The target is the addiction module toxin RelE from Collinsella.

Target sequence: MTRLIFSDTFVDALADVQSERVYQRIITLVSYLEHMPEMGSPDVPEAARRRFGEGARKLVASPFDVLYLYDADRDEVHVDGLVHQRAL

Starting nanobody, numbered sequentially along the chain: QVQLVESGGGLVQAGGSLRLSCAASGSGYIFLAMGWYRQAPGKQRELVAAIRLSGSTDYADSVKGRFTLSRDNAKNTVYLQMNSLKPEDTAVYYCNVHIRGDYWGQGTQVTVSS

This is the structural model for those sequences.
């Protein structure tokens, strides 16, 4: 299984999510990355690609996007951001 | 609905070692931080060590270099390796997990004799 590695930025943002339903949605989607590390959309704005890396992908859990990078050589997913969709 | 199972406490001579563990369970949770607090009689509960989901750690000054906290994210389990124990480490040690609030274990007694 692919290893998930979480940044402090992601952890802090997740802690601030108010909706239990959205929180659970984020957790569920992130858990899928252990089996499907490339499932996220590569259609990420340029600003987000500069911040998170050129290969960054996103999972959509409205009103948030989860930003992550898959390192195929190490078989690791770096879950680096949780960003409100209006902030992009 | 979060359950914490603590183990590893006990009586040990000064200079000795103990390893505490805390396994957390709860359907549908990511544990954002896990760690240990301690409380000696007549004192307030104080942070001993905490480790975030990211792996970032925080230690009380009094235990730095002697205690090591580690986390197994797959098992939602933290381990506190306590080396070079001193009588002032005597306390009830409480597992703590942070999700959308704090959850506490029942406490594990650690007694360090001279």
């Amino acid at each position: 299984m692919t290893r998930l590695i979480f940044s402090d930025t992601f952890v802090d943002a997740l802690a601030d999510v108010q909706s239990e339903r959205v929180y659970q949605r984020i957790i569920t989607l992130v858990s899928y990355l252990e089996h499907m590390p490339e499932m996220g959309s590569p259609d990420v704005p340029e600003a987000a690609r500069r911040r998170f890396g050129e290969g960054a992908r996103k999972l959509v859990a409205s009103p948030f996007d989860v930003l992550y990078l898959y390192d195929a050589d190490r078989d690791e997913v770096h879950v680096d951001g949780l960003v409100h969709q209006r902030a992009l | 609905q979060v359950q914490l199972v603590e183990s590893g406490g006990g009586l040990v001579q000064a200079g000795g070692s103990l390893r505490l563990s805390c396994a957390a369970s709860g359907s549908g949770y990511i544990f954002l931080a896990m760690g240990w607090y301690r409380q000696a009689p007549g004192k307030q509960r104080e942070l001993v060590a905490a480790i975030r989901l990211s792996g970032s750690t925080d230690y009380a000054d009094s235990v730095k270099g002697r205690f090591t906290l580690s986390r197994d994210n797959a098992k939602n389990t933290v381990y506190l390796q306590m080396n070079s124990l001193k009588p002032e480490d005597t306390a009830v040690y409480y597992c703590n997990v942070h999700i959308r609030g704090d959850y506490w274990g029942q406490g594990t007694q650690v007694t360090v004799s001279s």

All structures and binding changes here are computed predictions, not experimental observations.

Q: Would R to L at position 100, in the binder's CDR3, change binding relative to the starting design, our first template?

A: No, predicted binding is essentially the same, and the template stays. R100 forms a salt bridge with target E20 and hydrogen bonds to the loop backbone at V17 and Q18. Leucine loses these but still lies against E20 and Y23, suggesting that nonpolar contact can compensate.

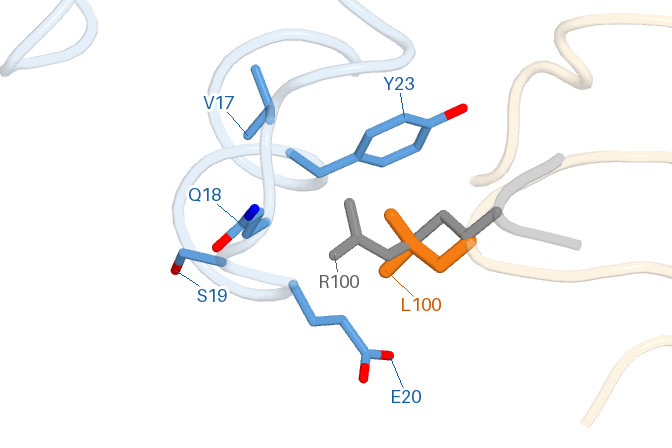
R to L at position 100 near target V17, Q18, E20 and Y23, with the old side chain gray, the new one orange and target residues blue. The close-ups each come from a single predicted structure, whose polar contacts are dashed; the text goes by what most predictions agree on, which may be fewer bonds.

Q: Following I to K at position 30 (CDR1) and L to K at position 53 (CDR2), how does the variant compare with the template?

A: It is predicted to bind worse and is dropped. I30 rests on target I27, and L53 on F6 and V11. The variant has no reliable pose, but charges probably suit these hydrophobic surfaces poorly. Either mutation could be responsible.

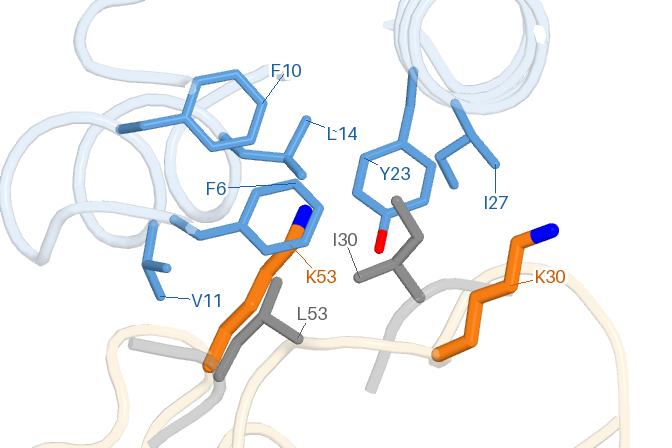
I to K at position 30 and L to K at position 53, laid onto the template's pose near target F6, V11 and I27.

Q: What is the expected effect of S to Y at position 56, in CDR2?

A: It is expected to diminish binding, so the template stays. S56 hydrogen bonds to D8 on a target helix. Tyrosine gives no dependable pose; its rigid ring may be unable to reproduce that bond.

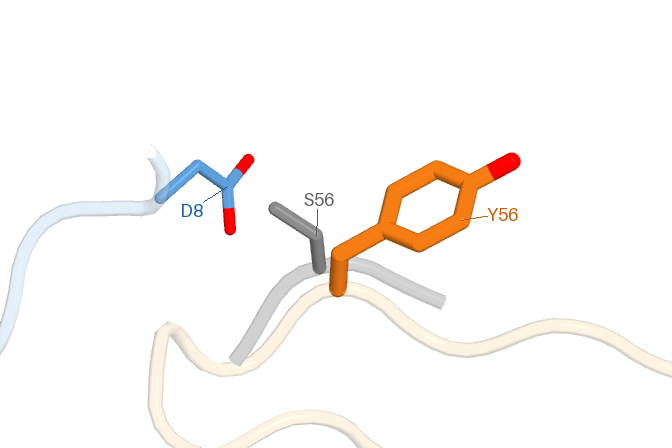
S to Y at position 56, beside target D8.

Q: Would S to R at position 56 alter binding?

A: Yes, the variant is predicted to bind more strongly and becomes the template. The hydrogen bond to target D8 gives way to a salt bridge and close packing. A flexible, positive side chain appears to suit this acidic spot.

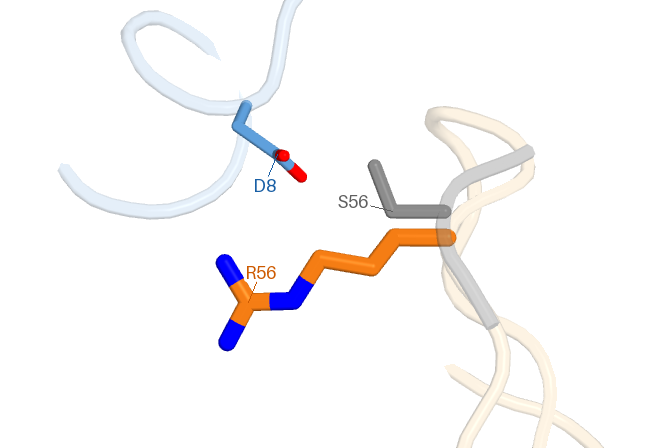
S to R at position 56, beside target D8.

Q: After T to I at position 57 (CDR2) and I to R at position 99 (CDR3), how does the variant compare?

A: It is predicted to bind far better, and both mutations enter the template. I99 only leans on target Y23, whereas R99 keeps that contact and adds a salt bridge to E20 and a hydrogen bond to Q24 on the same helix. Binder R56 loses its packing on D8. Neither residue at 57 touches the target steadily, so R99 is the likelier cause, though it is not tested alone.

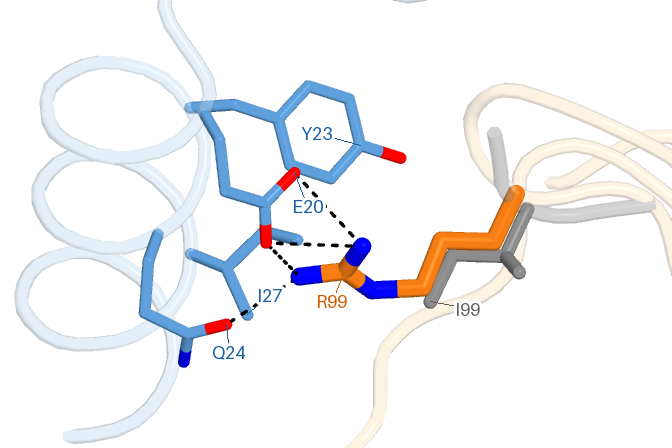
I to R at position 99, near target E20, Y23 and Q24.

Q: What effect is expected from L to Y at position 32 (CDR1) with R to S at position 56?

A: Binding is expected to fall sharply, and the template stays. Y32 keeps leucine's contacts with target L14 and A15, reaches Y23 and hydrogen bonds to the L14 backbone. However, S56 trades the D8 salt bridge for a hydrogen bond, undoing an earlier gain. Binder R52 also leaves V11 and R99 loses Q24, although I30 gains a backbone bond to Y23. The larger ring may shift the binder.

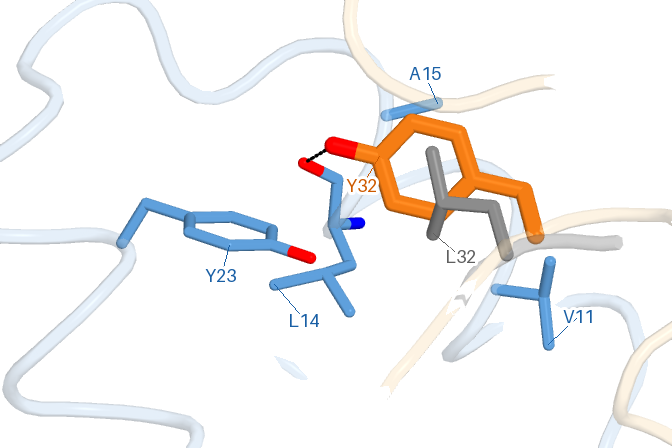
L to Y at position 32, near target L14, A15 and Y23.

Q: Would S to M at position 54, in CDR2, make a difference?

A: Yes, predicted binding is much weaker, and the variant is discarded. S54 sits against target D8 and hydrogen bonds to it. No trustworthy pose emerges with methionine, which lacks the hydroxyl and may be too long.

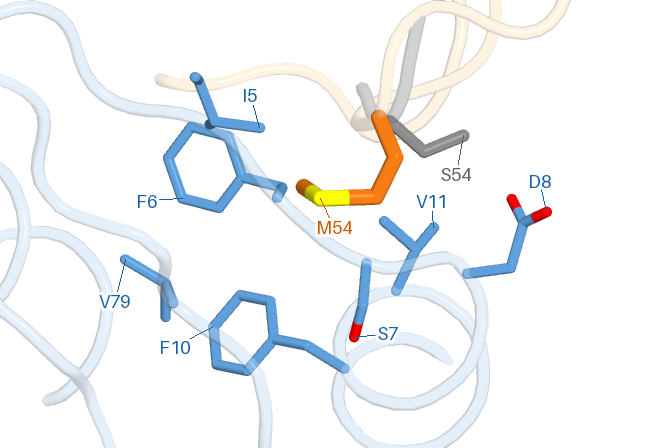
S to M at position 54, laid onto the template's pose near target F6, S7, D8 and V11.

Q: Following R to T at position 52 (CDR2) and R to S at position 100, how does the variant fare?

A: It is predicted to bind far worse and is set aside. R52 forms salt bridges with target D8 and D12 and lies across V11, which T52 merely grazes. S100 retains only a hydrogen bond to E20. Binder R56 picks up D12 and L32 reaches Y23, apparently too little to offset shortening both arginines.

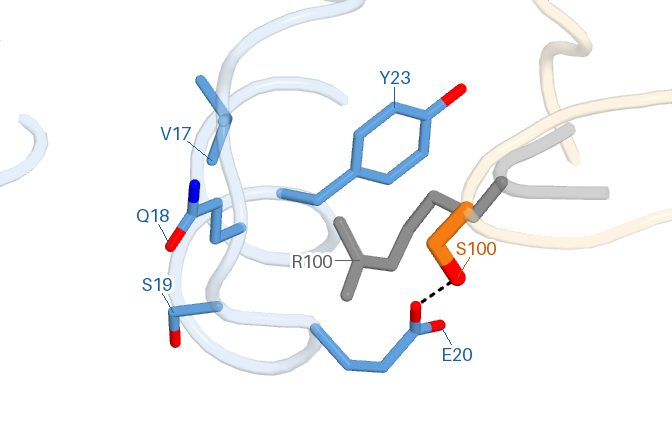
R to S at position 100, near target V17, Q18, E20 and Y23.

Q: What is the expected effect of L to F at position 32 with R to K at position 100?

A: A large loss of binding is expected, so neither is kept. F32 adds contacts with target V11 and Y23. K100 preserves the E20 salt bridge and Q18 backbone bond but loses the V17 bond and the packing on E20 and Y23. As with Y32, binder I30 gains its Y23 bond while R52 loses V11 and R99 loses Q24. The ring may be disruptive, but lysine could share the blame.

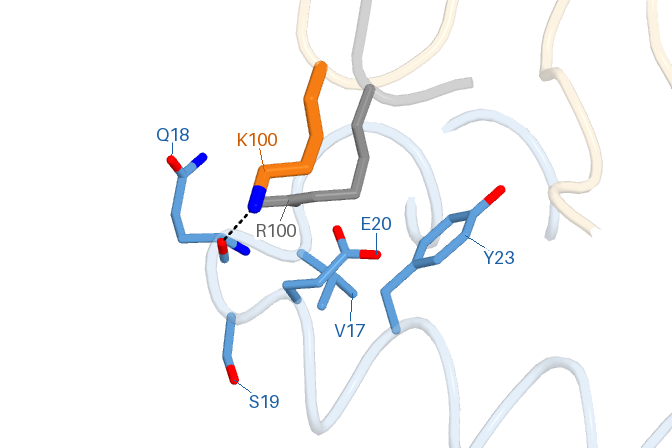
R to K at position 100, near target V17, Q18, E20 and Y23.

Q: Would S to T at position 54 with R to N at position 100 change binding?

A: Yes, the variant is predicted to bind much more weakly, leaving the template unchanged. T54 touches target D8 and V11 but lacks serine's hydrogen bond. N100 only brushes Q18, E20 and Y23, supplying neither arginine's bonds nor leucine's packing. The R52 contact with V11 and the R99 bond to Q24 also disappear.

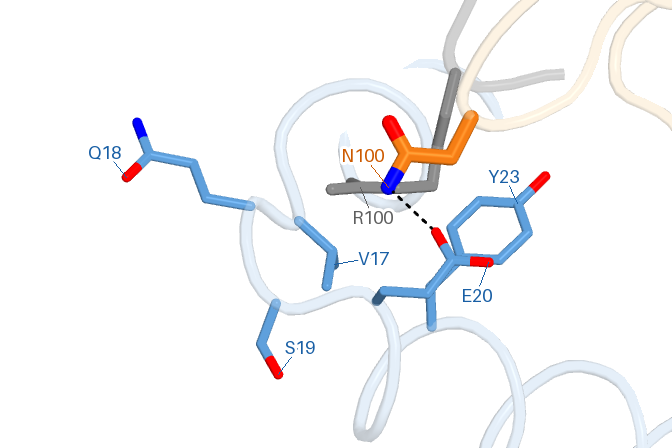
R to N at position 100, near target Q18, E20 and Y23.

Q: After R to A at position 52, how does the variant compare with the template?

A: It is predicted to bind far worse and is dropped. No reliable pose is found, but alanine cannot form the salt bridges to target D8 and D12. This lone mutation suggests that R52 is an anchor.

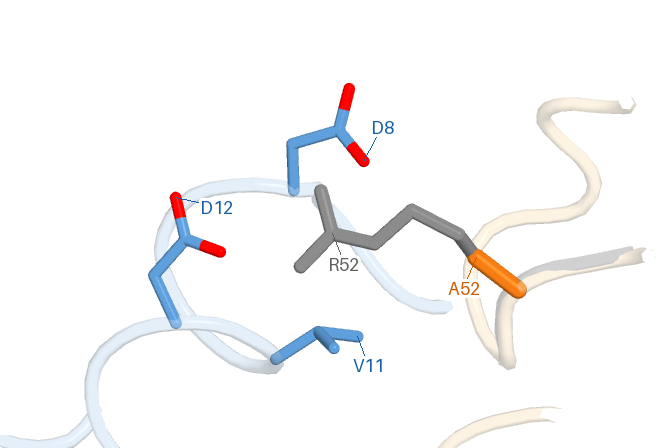
R to A at position 52, near target D8, V11 and D12.

Q: What is expected from L to V at position 32 with R to T at position 99?

A: Binding is expected to drop steeply, and the template stays. The pose is uncertain. Valine may fall short of target L14 and A15, and threonine cannot replace the E20 salt bridge, but their effects cannot be separated.

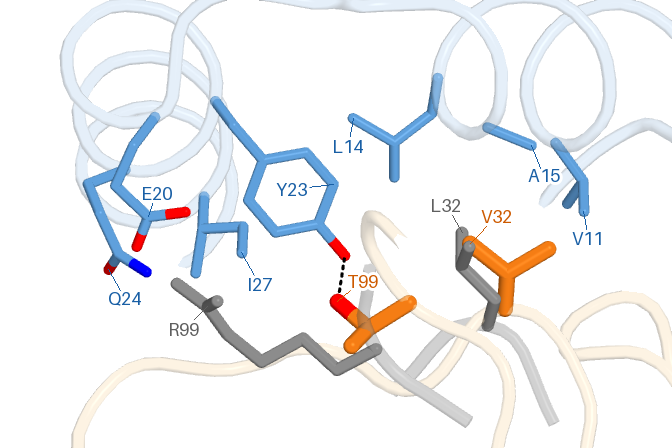
L to V at position 32 and R to T at position 99, near target L14, A15, E20 and Y23.

Q: Would S to T at position 54 alone affect binding?

A: Yes, predicted binding is weaker, so serine stays. T54 presses on target S7, D8 and V11 but loses the D8 hydrogen bond, and binder R52 comes off V11. Even one extra methyl group seems to crowd this site. The earlier pairing with N100 fares worse still, suggesting that asparagine has its own cost.

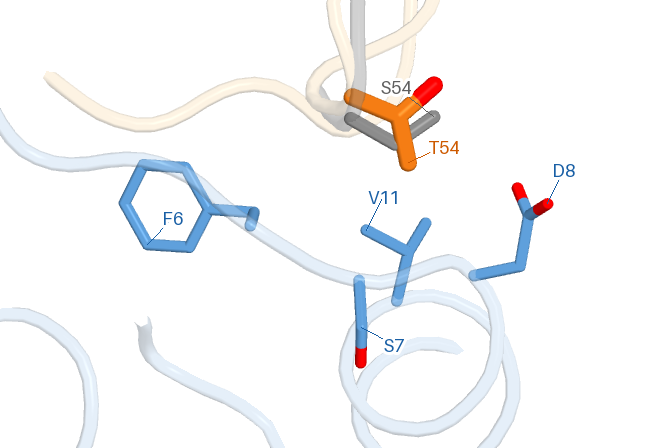
S to T at position 54, near target S7, D8 and V11.

Q: Following I to S at position 30, how does the variant compare?

A: It is predicted to bind better and becomes the template. S30 gives up isoleucine's contact with target I27 and makes a backbone hydrogen bond to Y23. Neighboring binder Y29 now settles on the target's strand residues L4 and F6 and hydrogen bonds to E34. A smaller side chain probably lets CDR1 seat more closely.

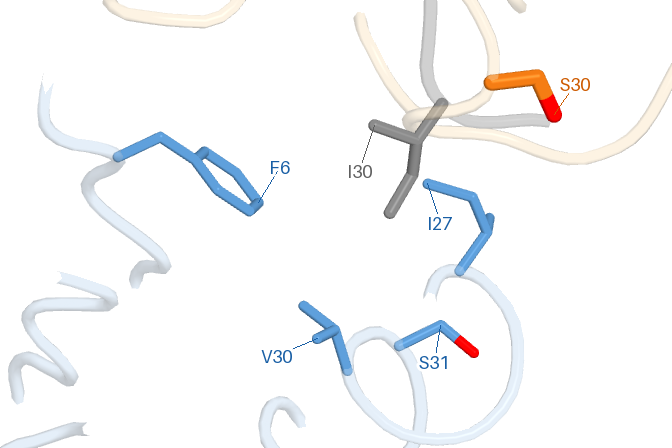
I to S at position 30, near target F6, I27 and S31.

Q: What is the expected effect of L to M at position 53 with R to I at position 99?

A: Binding is expected to diminish greatly, and neither is kept. M53 retains target F6 and V11 and adds L14. I99 still rests on Y23 but forfeits the E20 salt bridge. That loss is the likelier cause, given the earlier gain with R99, though methionine may contribute.

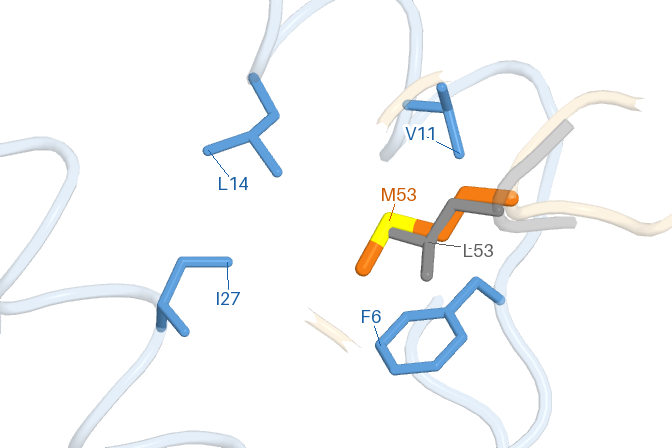
L to M at position 53, near target F6, V11 and L14.

Q: Would Y to F at position 29, in CDR1, alter binding?

A: Yes, predicted binding is far weaker, so tyrosine stays. Y29 lies against target L4, F6, S31 and E34 and hydrogen bonds to E34. Phenylalanine yields no dependable pose. Since only the hydroxyl is removed, that bond is probably important.

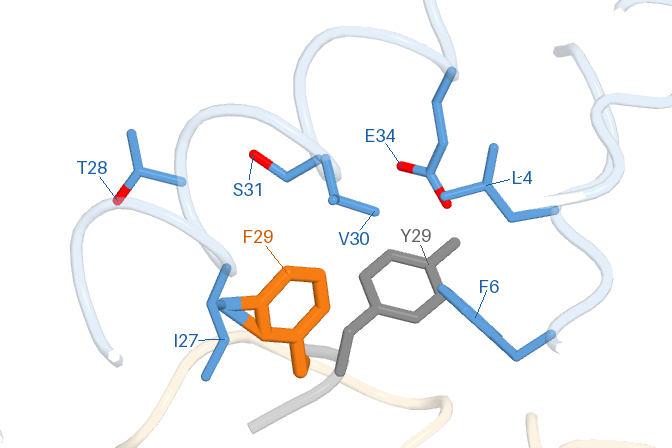
Y to F at position 29, near target L4, F6, S31 and E34.

Q: After G to T at position 28 and A to S at position 33, both in CDR1, how does the variant compare?

A: It is predicted to bind better, and both are kept. Position 28 only skims target I27 before and after, and position 33 has no steady target contact. The contacts do not explain the gain.

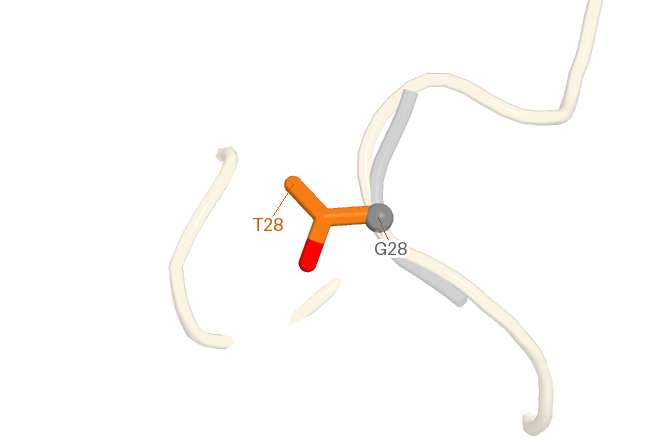
G to T at position 28, with no target residue close enough to be drawn.

That variant is the best overall, predicted to bind far better than the starting design and with a confidently modelled interface. It carries T28, S30, S33, R56, I57 and R99.

Final sequence: QVQLVESGGGLVQAGGSLRLSCAASGSTYSFLSMGWYRQAPGKQRELVAAIRLSGRIDYADSVKGRFTLSRDNAKNTVYLQMNSLKPEDTAVYYCNVHRRGDYWGQGTQVTVSS

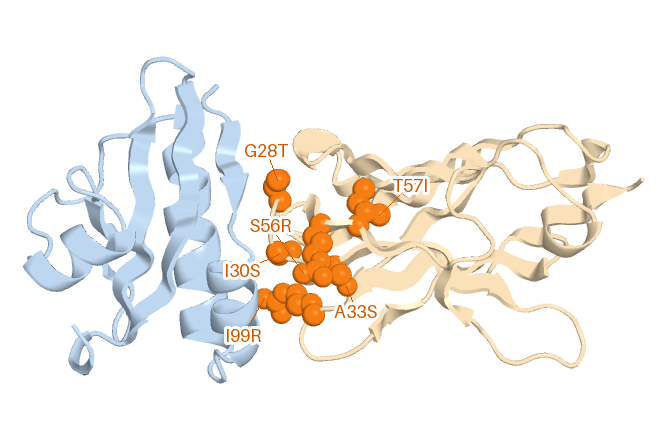
The final complex, with the target pale blue, the binder pale orange and side chains that differ from the start as orange spheres.

The predictions favor a binder that meets two acidic sites with arginine: R52 at target D8 and D12, R56 at D8, and R99 at E20 beside Y23. Binder R100 also pairs with E20 and bonds to the Q18 backbone, although leucine is comparable there in the starting design. Small serines are favored at 54, bonding to D8, and at 30, where Y29 seems to need room to reach L4, F6 and E34. Binder L32 and L53 cover the hydrophobic surface of target F6, V11, L14 and A15.

The predictions argue against losing R52 or the Y29 hydroxyl, enlarging S54, or placing tyrosine at 56. With less certainty, since they come only in pairs, they also disfavor lysine at 30 or 53, rings or valine at 32, uncharged residues at 99, and lysine or short polar residues at 100.